The target was acyl carrier protein from an Actinomycetes bacterium.

Target sequence: MIEVKIDVKLTSDRQLLNTDPVDIFDALAEVFFDDESVTEQDMAADYGIMKIDMDMWVSTNSVEEAFAIGVQAVKAAISAAAKQVPWVSAEIDSISAGQLEAA

Starting minibinder sequence: MRIRSRVDFERLERRVREMLRRIRARPEGSPPSRKGSVIAERDGLEIWVMAYIDRRGRLRLAHFTNQPSPEEDMEEIRRLLRELR

The predicted pose of the binder on its target:
């Protein structure tokens, strides 16, 4: 298992409503938490700096493969969220991955 | 005057209301949906924790802060939530 951590940077065309963070997470969750190519999905955000952390585990021994799978999972979720919350844009800001097994 | 956040916020809203009463019903077959949420709040600072049940009935957590938060606060929230998984 490899853990993949992806930071997503948000930008918005307008001020966010107090409920927009929930709408963004609901939209992301419909895809991200439903993605069977990854496991142990988790999301955290600091809306003061417009950053979402999207974390997951990938069943592979290849870091390169884990990156590809993680990026695809996050891109699919971001694409779906853009349809539901179109005034907010999201892009991957950074990616890290590390081995989980062995202890 | 005011208390610096170092979280706890009523032990992160009593461990997400005792993990939303030990997980809602979990039939599969629907897209992941939010089954509950809590807001831990102190002095206008809000930490929102949402719980989702995925298509296979698994618990998934997401949380956010509504204002800029020091990284040590974000890490403490993660620590408090880690035990629920």
């Amino acid at each position: 298992m490899i853990e993949v951590k992806i930071d997503v940077k948000l930008t918005s065309d307008r001020q966010l409503l107090n409920t927009d963070p929930v709408d963004i997470f609901d939209a992301l969750a419909e895809v991200f938490f439903d993605d069977e190519s990854v496991t142990e999905q988790d999301m955290a955000a600091d809306y003061g700096i417009m950053k979402i952390d999207m974390d997951m585990w990938v069943s592979t021994n290849s870091v390169e493969e884990a990156f590809a799978i993680g990026v695809q999972a996050v891109k699919a979720a971001i694409s779906a969220a853009a349809k539901q919350v179109p005034w907010v844009s999201a892009e991957i800001d950074s990616i890290s991955a590390g081995q989980l097994e062995a202890a | 005057m005011r208390i610096r956040s170092r979280v706890d916020f009523e032990r992160l809203e009593r461990r997400v209301r005792e993990m939303l009463r030990r997980i809602r019903a979990r039939p599969e077959g629907s897209p992941p949906s939010r089954k509950g949420s809590v807001i831990a709040e102190r002095d206008g600072l809000e930490i929102w924790v949402m719980a989702y049940i995925d298509r296979r009935g698994r618990l998934r957590l997401a949380h956010f802060t509504n204002q800029p938060s020091p990284e040590e606060d974000m890490e403490e929230i993660r620590r408090l939530l880690r035990e629920l998984r």

All structures and changes in binding described here were predicted by computation, not measured.

## Trial 1: Y52R/R55N

With Y52R/R55N, the binder's predicted hold on the target loosened, and the starting design remained the parent sequence. Tyr52, on the binder's second strand, had hydrogen-bonded to target Asp26 and lain against Asp26, Ala29 and Phe33. Arg52 instead formed salt bridges with target Glu30 and Asp34. In the binder's loops, Asn55 gave up Arg55's salt bridge to target Asp34, and Pro32 lost its contacts. Complementary charge seemed a poor substitute for an aromatic ring on this helix, although either mutation could have contributed.

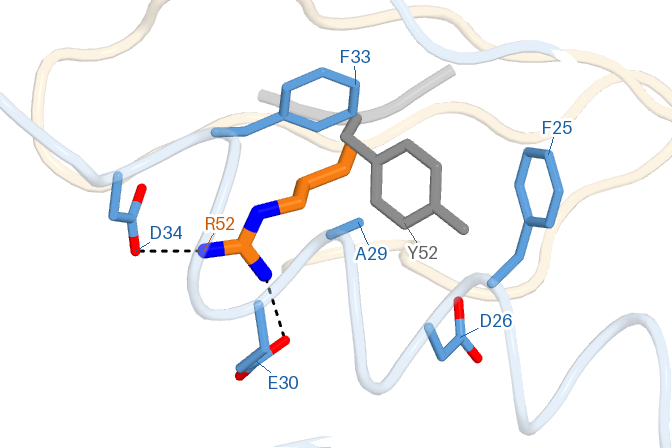
Y52R, with the old side chain in gray, the new one in orange, and target residues including Asp26, Glu30, Phe33 and Asp34 in blue. The close-ups each come from a single predicted structure, whose polar contacts are dashed; the text goes by what most predictions agree on, which may be fewer bonds.

## Trial 2: D54T/P68N

The D54T/P68N variant's predicted affinity was roughly maintained, and the parent sequence stayed as it was. Thr54, on the second strand, settled against target Phe33, which Asp54 had only grazed. Loop residue Asn68 lost the packing that Pro68 had made with target Gly48. A small gain may have offset a small loss, or neither may have mattered much.

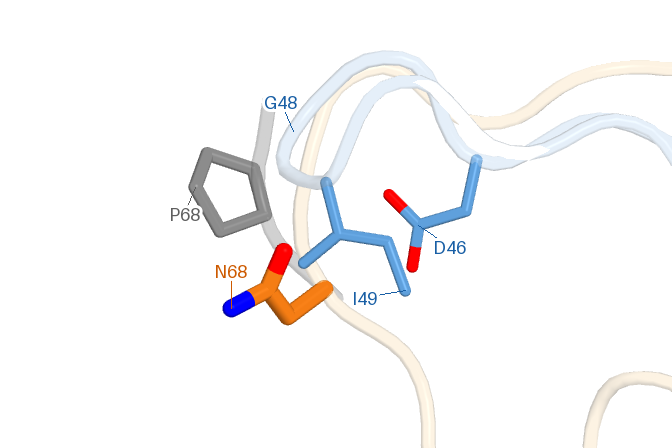
P68N beside target Asp46, Gly48 and Ile49.

## Trial 3: Y52M/F64I

Introduced into the parent sequence, Y52M/F64I produced a large loss in predicted binding and was discarded. Phe64, on the binder's third strand, had occupied a hydrophobic pocket formed by target Pro21, Val22, Phe25, Ala45 and Tyr47, while Tyr52 had covered the adjoining helix surface. The variant could not be placed reliably on the target, so its contacts were unknown. Removing both rings probably took away much of the interface's nonpolar core.

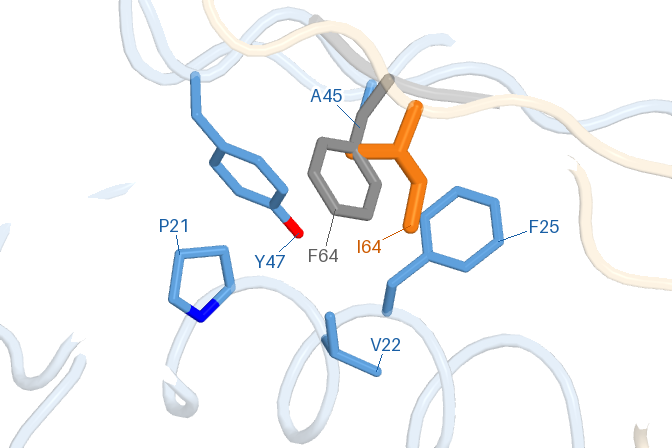
F64I with target Pro21, Val22, Phe25, Ala45 and Tyr47.

## Trial 4: L61I/S69T

With L61I/S69T, the modelled hold on the target tightened, and this variant became the parent sequence. Third-strand Ile61, like the leucine before it, only brushed target Phe33 and Asp42. Loop residue Thr69 kept serine's backbone hydrogen bond to target Asp46. The contacts did not explain the gain, though a beta-branched isoleucine may have suited the strand better.

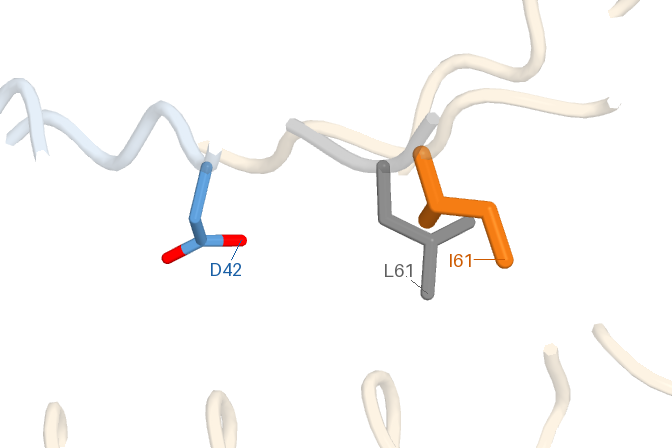
L61I near target Asp42.

## Trial 5: L20V/R85A

The L20V/R85A variant's computed affinity increased, and both mutations were carried forward. Position 20, in the binder's first helix, had no lasting contact with the target before or after, and Ala85 lost the terminal arginine's glancing contact with target Glu40. Elsewhere, binder Met50 gained packing against target Val22, and binder Arg55 a backbone hydrogen bond to target Asp34, although binder Asp54 came close to that same negative charge. Any benefit was presumably indirect.

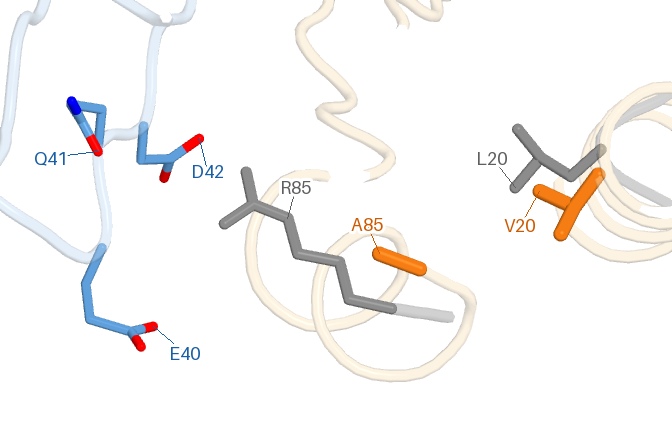
R85A and L20V, shown with target Glu40, Gln41 and Asp42.

## Trial 6: M50N/T65I

In the parent sequence, M50N/T65I caused a large loss in predicted binding and was dropped. Second-strand Met50 had rested on target Val22, and the backbone of third-strand Thr65 had hydrogen-bonded to target Ala45 and Tyr47. No dependable model of the new complex emerged. A polar asparagine may have suited the nonpolar patch poorly, or isoleucine may have disturbed the strand pairing.

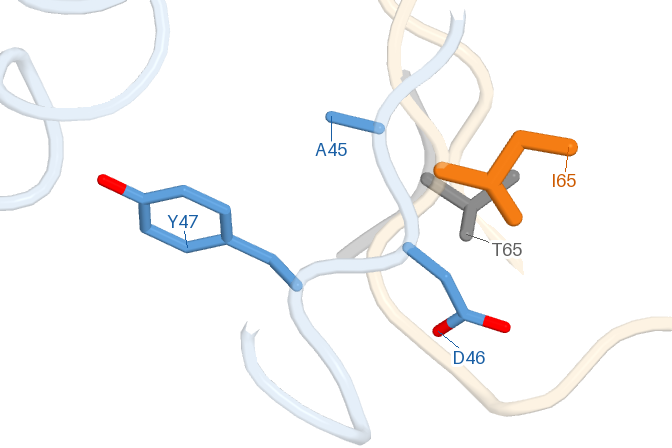
T65I alongside target Ala45, Asp46 and Tyr47.

## Trial 7: F64V/T65N

With F64V/T65N, the predicted hold loosened sharply, and the parent sequence was retained. These neighbours had supplied the ring in the target's hydrophobic pocket and the backbone pairing with its Ala45 and Tyr47. The variant's placement was too uncertain to assign contacts. Valine was probably too small for the pocket, and asparagine generally favors strands less than threonine does, but the effects could not be separated.

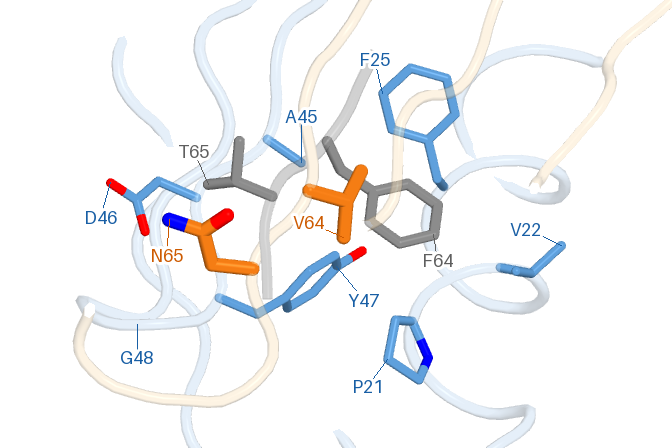
F64V/T65N with target residues including Val22, Phe25, Ala45 and Tyr47.

## Trial 8: Y52V/R60W/P68R

The Y52V/R60W/P68R variant's predicted affinity decreased, and it was set aside. Val52 no longer reached the target helix. On the third strand, Trp60 still lay against target Phe33 but lacked Arg60's hydrogen bonds to that residue's backbone and to target Gln41. Arg68 kept proline's contact with target Ile49 but not Gly48. The loss plausibly reflected missing packing and hydrogen bonds, without singling out any mutation.

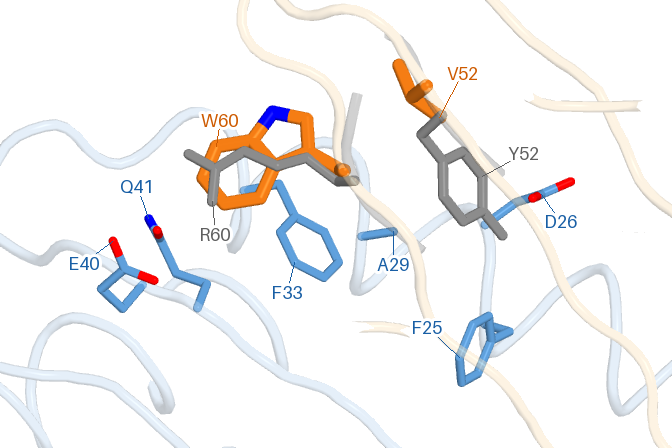
R60W and Y52V with target residues including Asp26, Ala29, Phe33 and Gln41.

## Trial 9: K35N/H63D/R78K

Introduced into the parent sequence, K35N/H63D/R78K produced essentially no net change in predicted binding and was not adopted. First-strand position 35 made no stable contact either way. Asp63 preserved histidine's backbone hydrogen bonds to target Met43 and Ala45 and its packing against Ala44, suggesting that this third-strand position worked mainly through its backbone. In the binder's second helix, Lys78 kept the salt bridge to target Asp53 and added one to Asp55, but sat near the like charge of target Lys5.

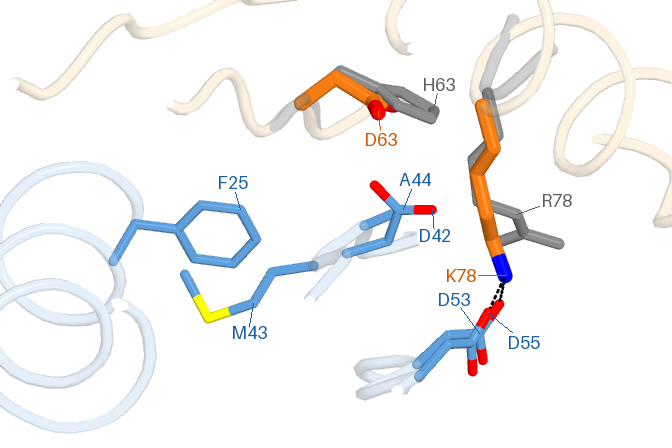
R78K and H63D with target residues including Met43, Ala44, Asp53 and Asp55.

## Trial 10: K35E/R55N

With K35E/R55N, the computed hold was about the same, and the parent sequence stood. Glu35, like lysine, did not engage the target. Asn55 lost arginine's salt bridge, packing and backbone hydrogen bond to target Asp34, while binder Arg78 gained a salt bridge to target Asp55. Tolerance of R55N here suggested that Y52R had been the costlier mutation in trial 1.

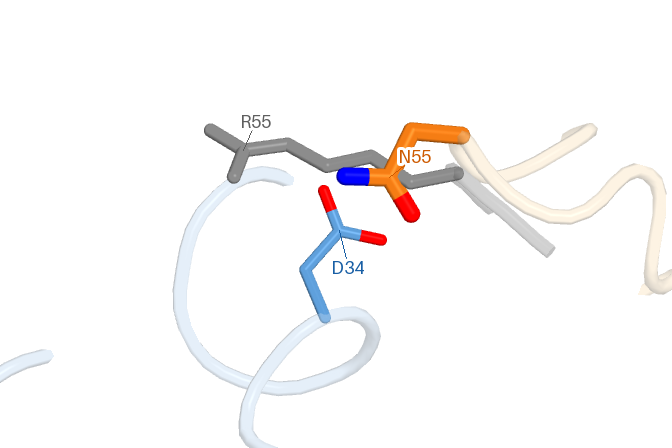
R55N next to target Asp34.

## Trial 11: A62M/F64G/E71K

The A62M/F64G/E71K variant's predicted affinity fell steeply, and none of its mutations was kept. Third-strand Met62 extended alanine's contacts with target Phe25 and Met43 to Ala29 and Phe33. In the second helix, Lys71 traded glutamate's salt bridge with target Lys51 for bridges to Asp7 and Asp53. Gly64, however, left the pocket nearly empty, binder Trp48 shifted from target Val22 to Pro21 and Tyr47, and binder Tyr52 lost its hydrogen bond to target Asp26. The added contacts apparently could not compensate for this disruption.

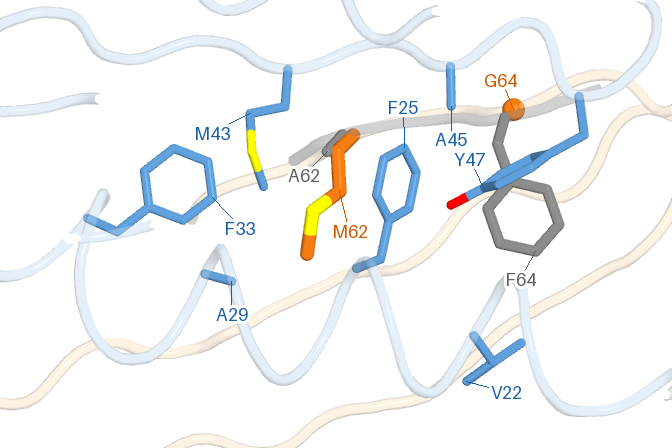
A62M/F64G with target residues including Phe25, Ala29, Phe33, Met43 and Ala45.

## Trial 12: Y52R/R60A

Placed in the parent sequence, Y52R/R60A produced a loss in modelled binding and was rejected. Arg52 paired with target Asp34 but abandoned tyrosine's contacts with Asp26, Ala29 and Phe33. Ala60 still touched target Phe33, without arginine's hydrogen bonds. As in trial 1, a new salt bridge did not appear to replace the tyrosine, though R60A may have shared in the loss.

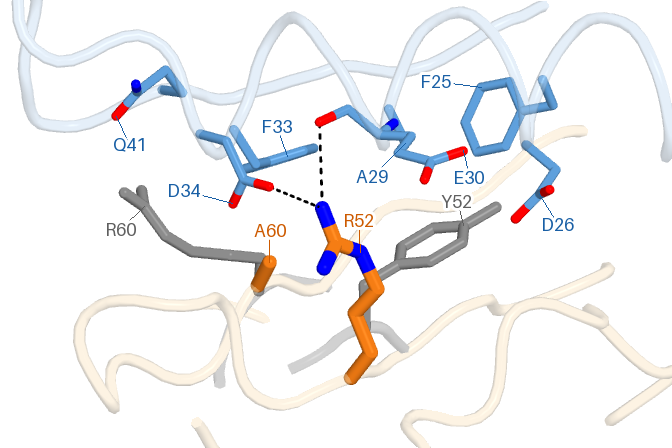
Y52R/R60A with target residues including Asp26, Phe33, Asp34 and Gln41.

## Trial 13: R34M/R60K

With R34M/R60K, the predicted hold was essentially unchanged, and the parent sequence was kept. First-strand position 34 had no persistent target contact in either model. Lys60 stayed against target Phe33 but lost the hydrogen bonds to its backbone and to target Gln41. Those bonds therefore seemed dispensable, which pointed toward the removal of Tyr52 as a cause of the losses in trials 8 and 12.

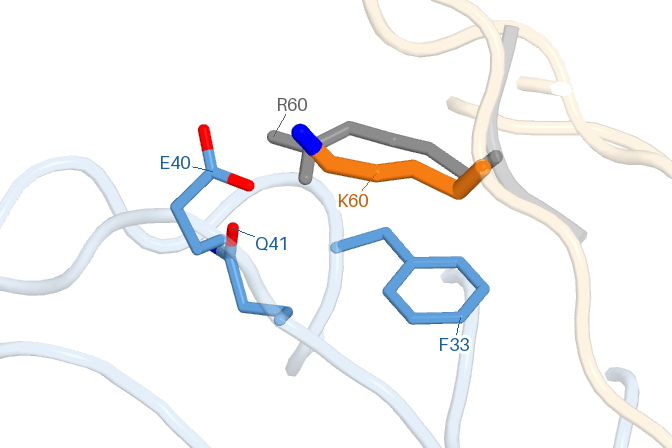
R60K near target Phe33, Glu40 and Gln41.

## Trial 14: F64L/N66H

The F64L/N66H variant's computed affinity decreased, and it was not taken forward. Leu64 retained contact with target Phe25, Ala45 and Tyr47 but fell short of Pro21 and Val22. Loop residue His66 reached target Pro21, whereas asparagine had only skimmed Tyr47 and Gly48. Binder His63 also lost its backbone hydrogen bond to target Met43. Leucine was suitably hydrophobic but seemed to fill the pocket incompletely.

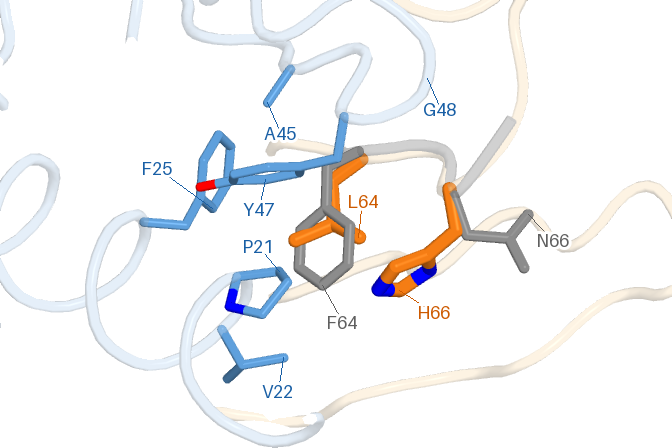
F64L/N66H with target residues including Pro21, Val22, Phe25 and Tyr47.

## Trial 15: R4E/A40V/R58K

Introduced into the parent sequence, R4E/A40V/R58K produced a gain in predicted binding, and all three mutations were carried forward. Third-strand Lys58 formed a salt bridge with Glu40 in a target loop, whereas Arg58 had made only marginal contact with target Phe33. Binder positions 4, in a loop, and 40, on the first strand, stayed out of the interface. The new charge pair was a plausible contributor, but the other mutations could have helped through the binder's fold.

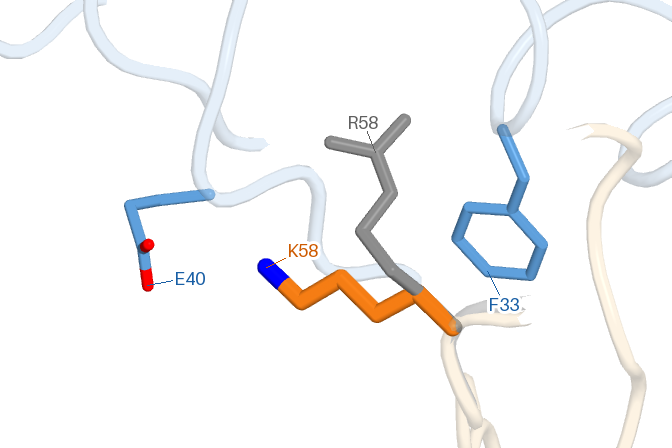
R58K with target Phe33 and Glu40.

## Trial 16: Y52L/F64G/M74Y

With Y52L/F64G/M74Y, the modelled hold loosened greatly, and the variant was discarded. Leu52 kept only the contact with target Phe33, and Gly64 again vacated the pocket. In the second helix, Tyr74 preserved methionine's packing against target Ala45 and Asp46 and added hydrogen bonds to their backbone. Binder Lys35 gained salt bridges, while binder Arg34 and Arg56 lost theirs. New polar contacts seemed unable to make up for the missing rings at 52 and 64.

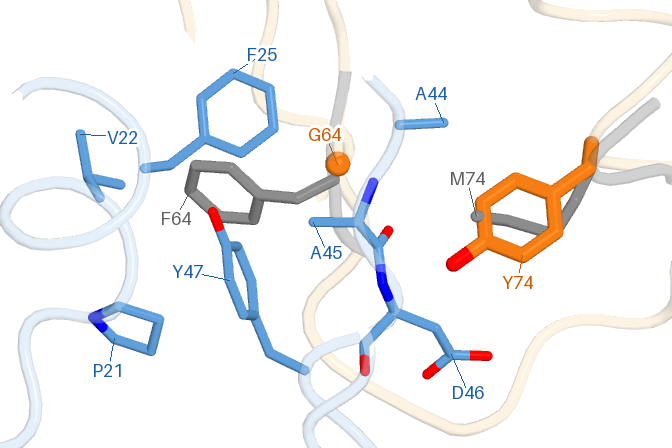
M74Y and F64G with target residues including Phe25, Ala45, Asp46 and Tyr47.

## Trial 17: R56A/F64L

The R56A/F64L variant's predicted affinity decreased, leaving the parent sequence in place. Loop residue Ala56 lost arginine's salt bridge to target Glu36. Leu64 contacted target Pro21, Phe25 and Ala45 but missed Val22 and Tyr47. As in trial 14, leucine covered only part of what phenylalanine had, a likely cost to which the lost salt bridge may have added.

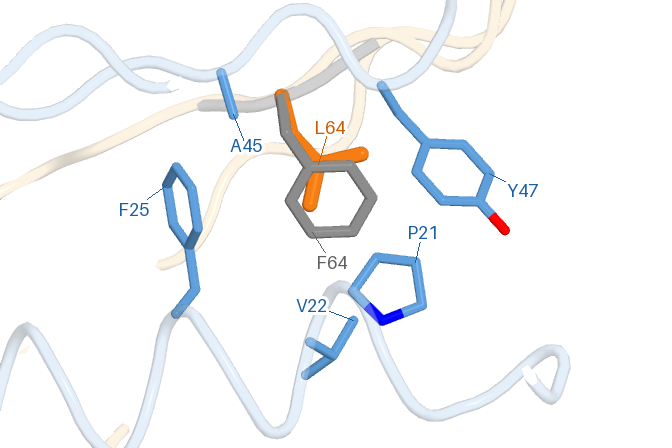
F64L with target Pro21, Val22, Phe25, Ala45 and Tyr47.

## The final design and what the predictions favored

The best design came from trial 15 and carried R4E/L20V/A40V/R58K/L61I/S69T/R85A. It was predicted to bind far better than the starting design, with a confidently modelled interface.

Final sequence: MRIESRVDFERLERRVREMVRRIRARPEGSPPSRKGSVIVERDGLEIWVMAYIDRRGKLRIAHFTNQPTPEEDMEEIRRLLRELA

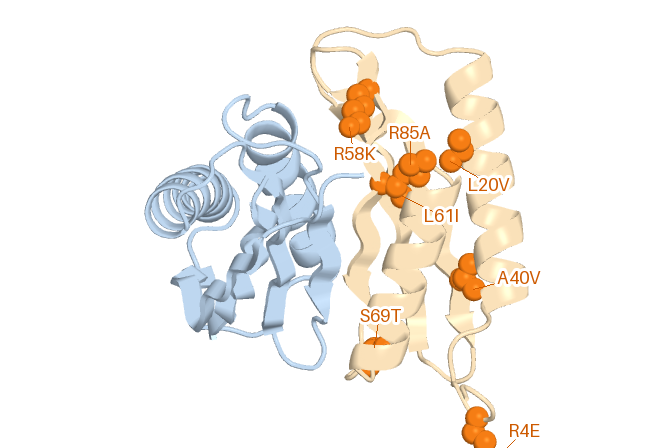
The final complex, with the target in pale blue, the binder in pale orange and side chains that differ from the start as orange spheres.

The predictions favored an aromatic core on a paired strand. Binder Phe64 filled the pocket of target Pro21, Val22, Phe25, Ala45 and Tyr47, while binder Tyr52 covered target Ala29 and Phe33 and hydrogen-bonded to Asp26. Every variant lacking either ring fared worse, although neither was mutated alone. The backbone of binder residues 63 and 65 paired with target Ala45 and Tyr47, beside nonpolar packing from binder Trp48, Met50 and Ala62. Position 63 accepted aspartate, but Met50 and Thr65 were replaced only in variants that fared far worse, so retaining them was the safer choice.

Around this core, the acidic target suited positive side chains, with binder Arg56, Lys58 and Arg78 meeting target Glu36, Glu40 and the Asp53 and Asp55 pair, respectively. This rim appeared more forgiving, accepting asparagine at binder position 55 and lysine at 60 and 78. The predicted gains all came from groups of mutations at the edge of the interface or outside it. Overall, the predictions favored refining those outer positions, and disfavored shrinking Phe64 or giving up Tyr52 for an aliphatic side chain or a salt bridge.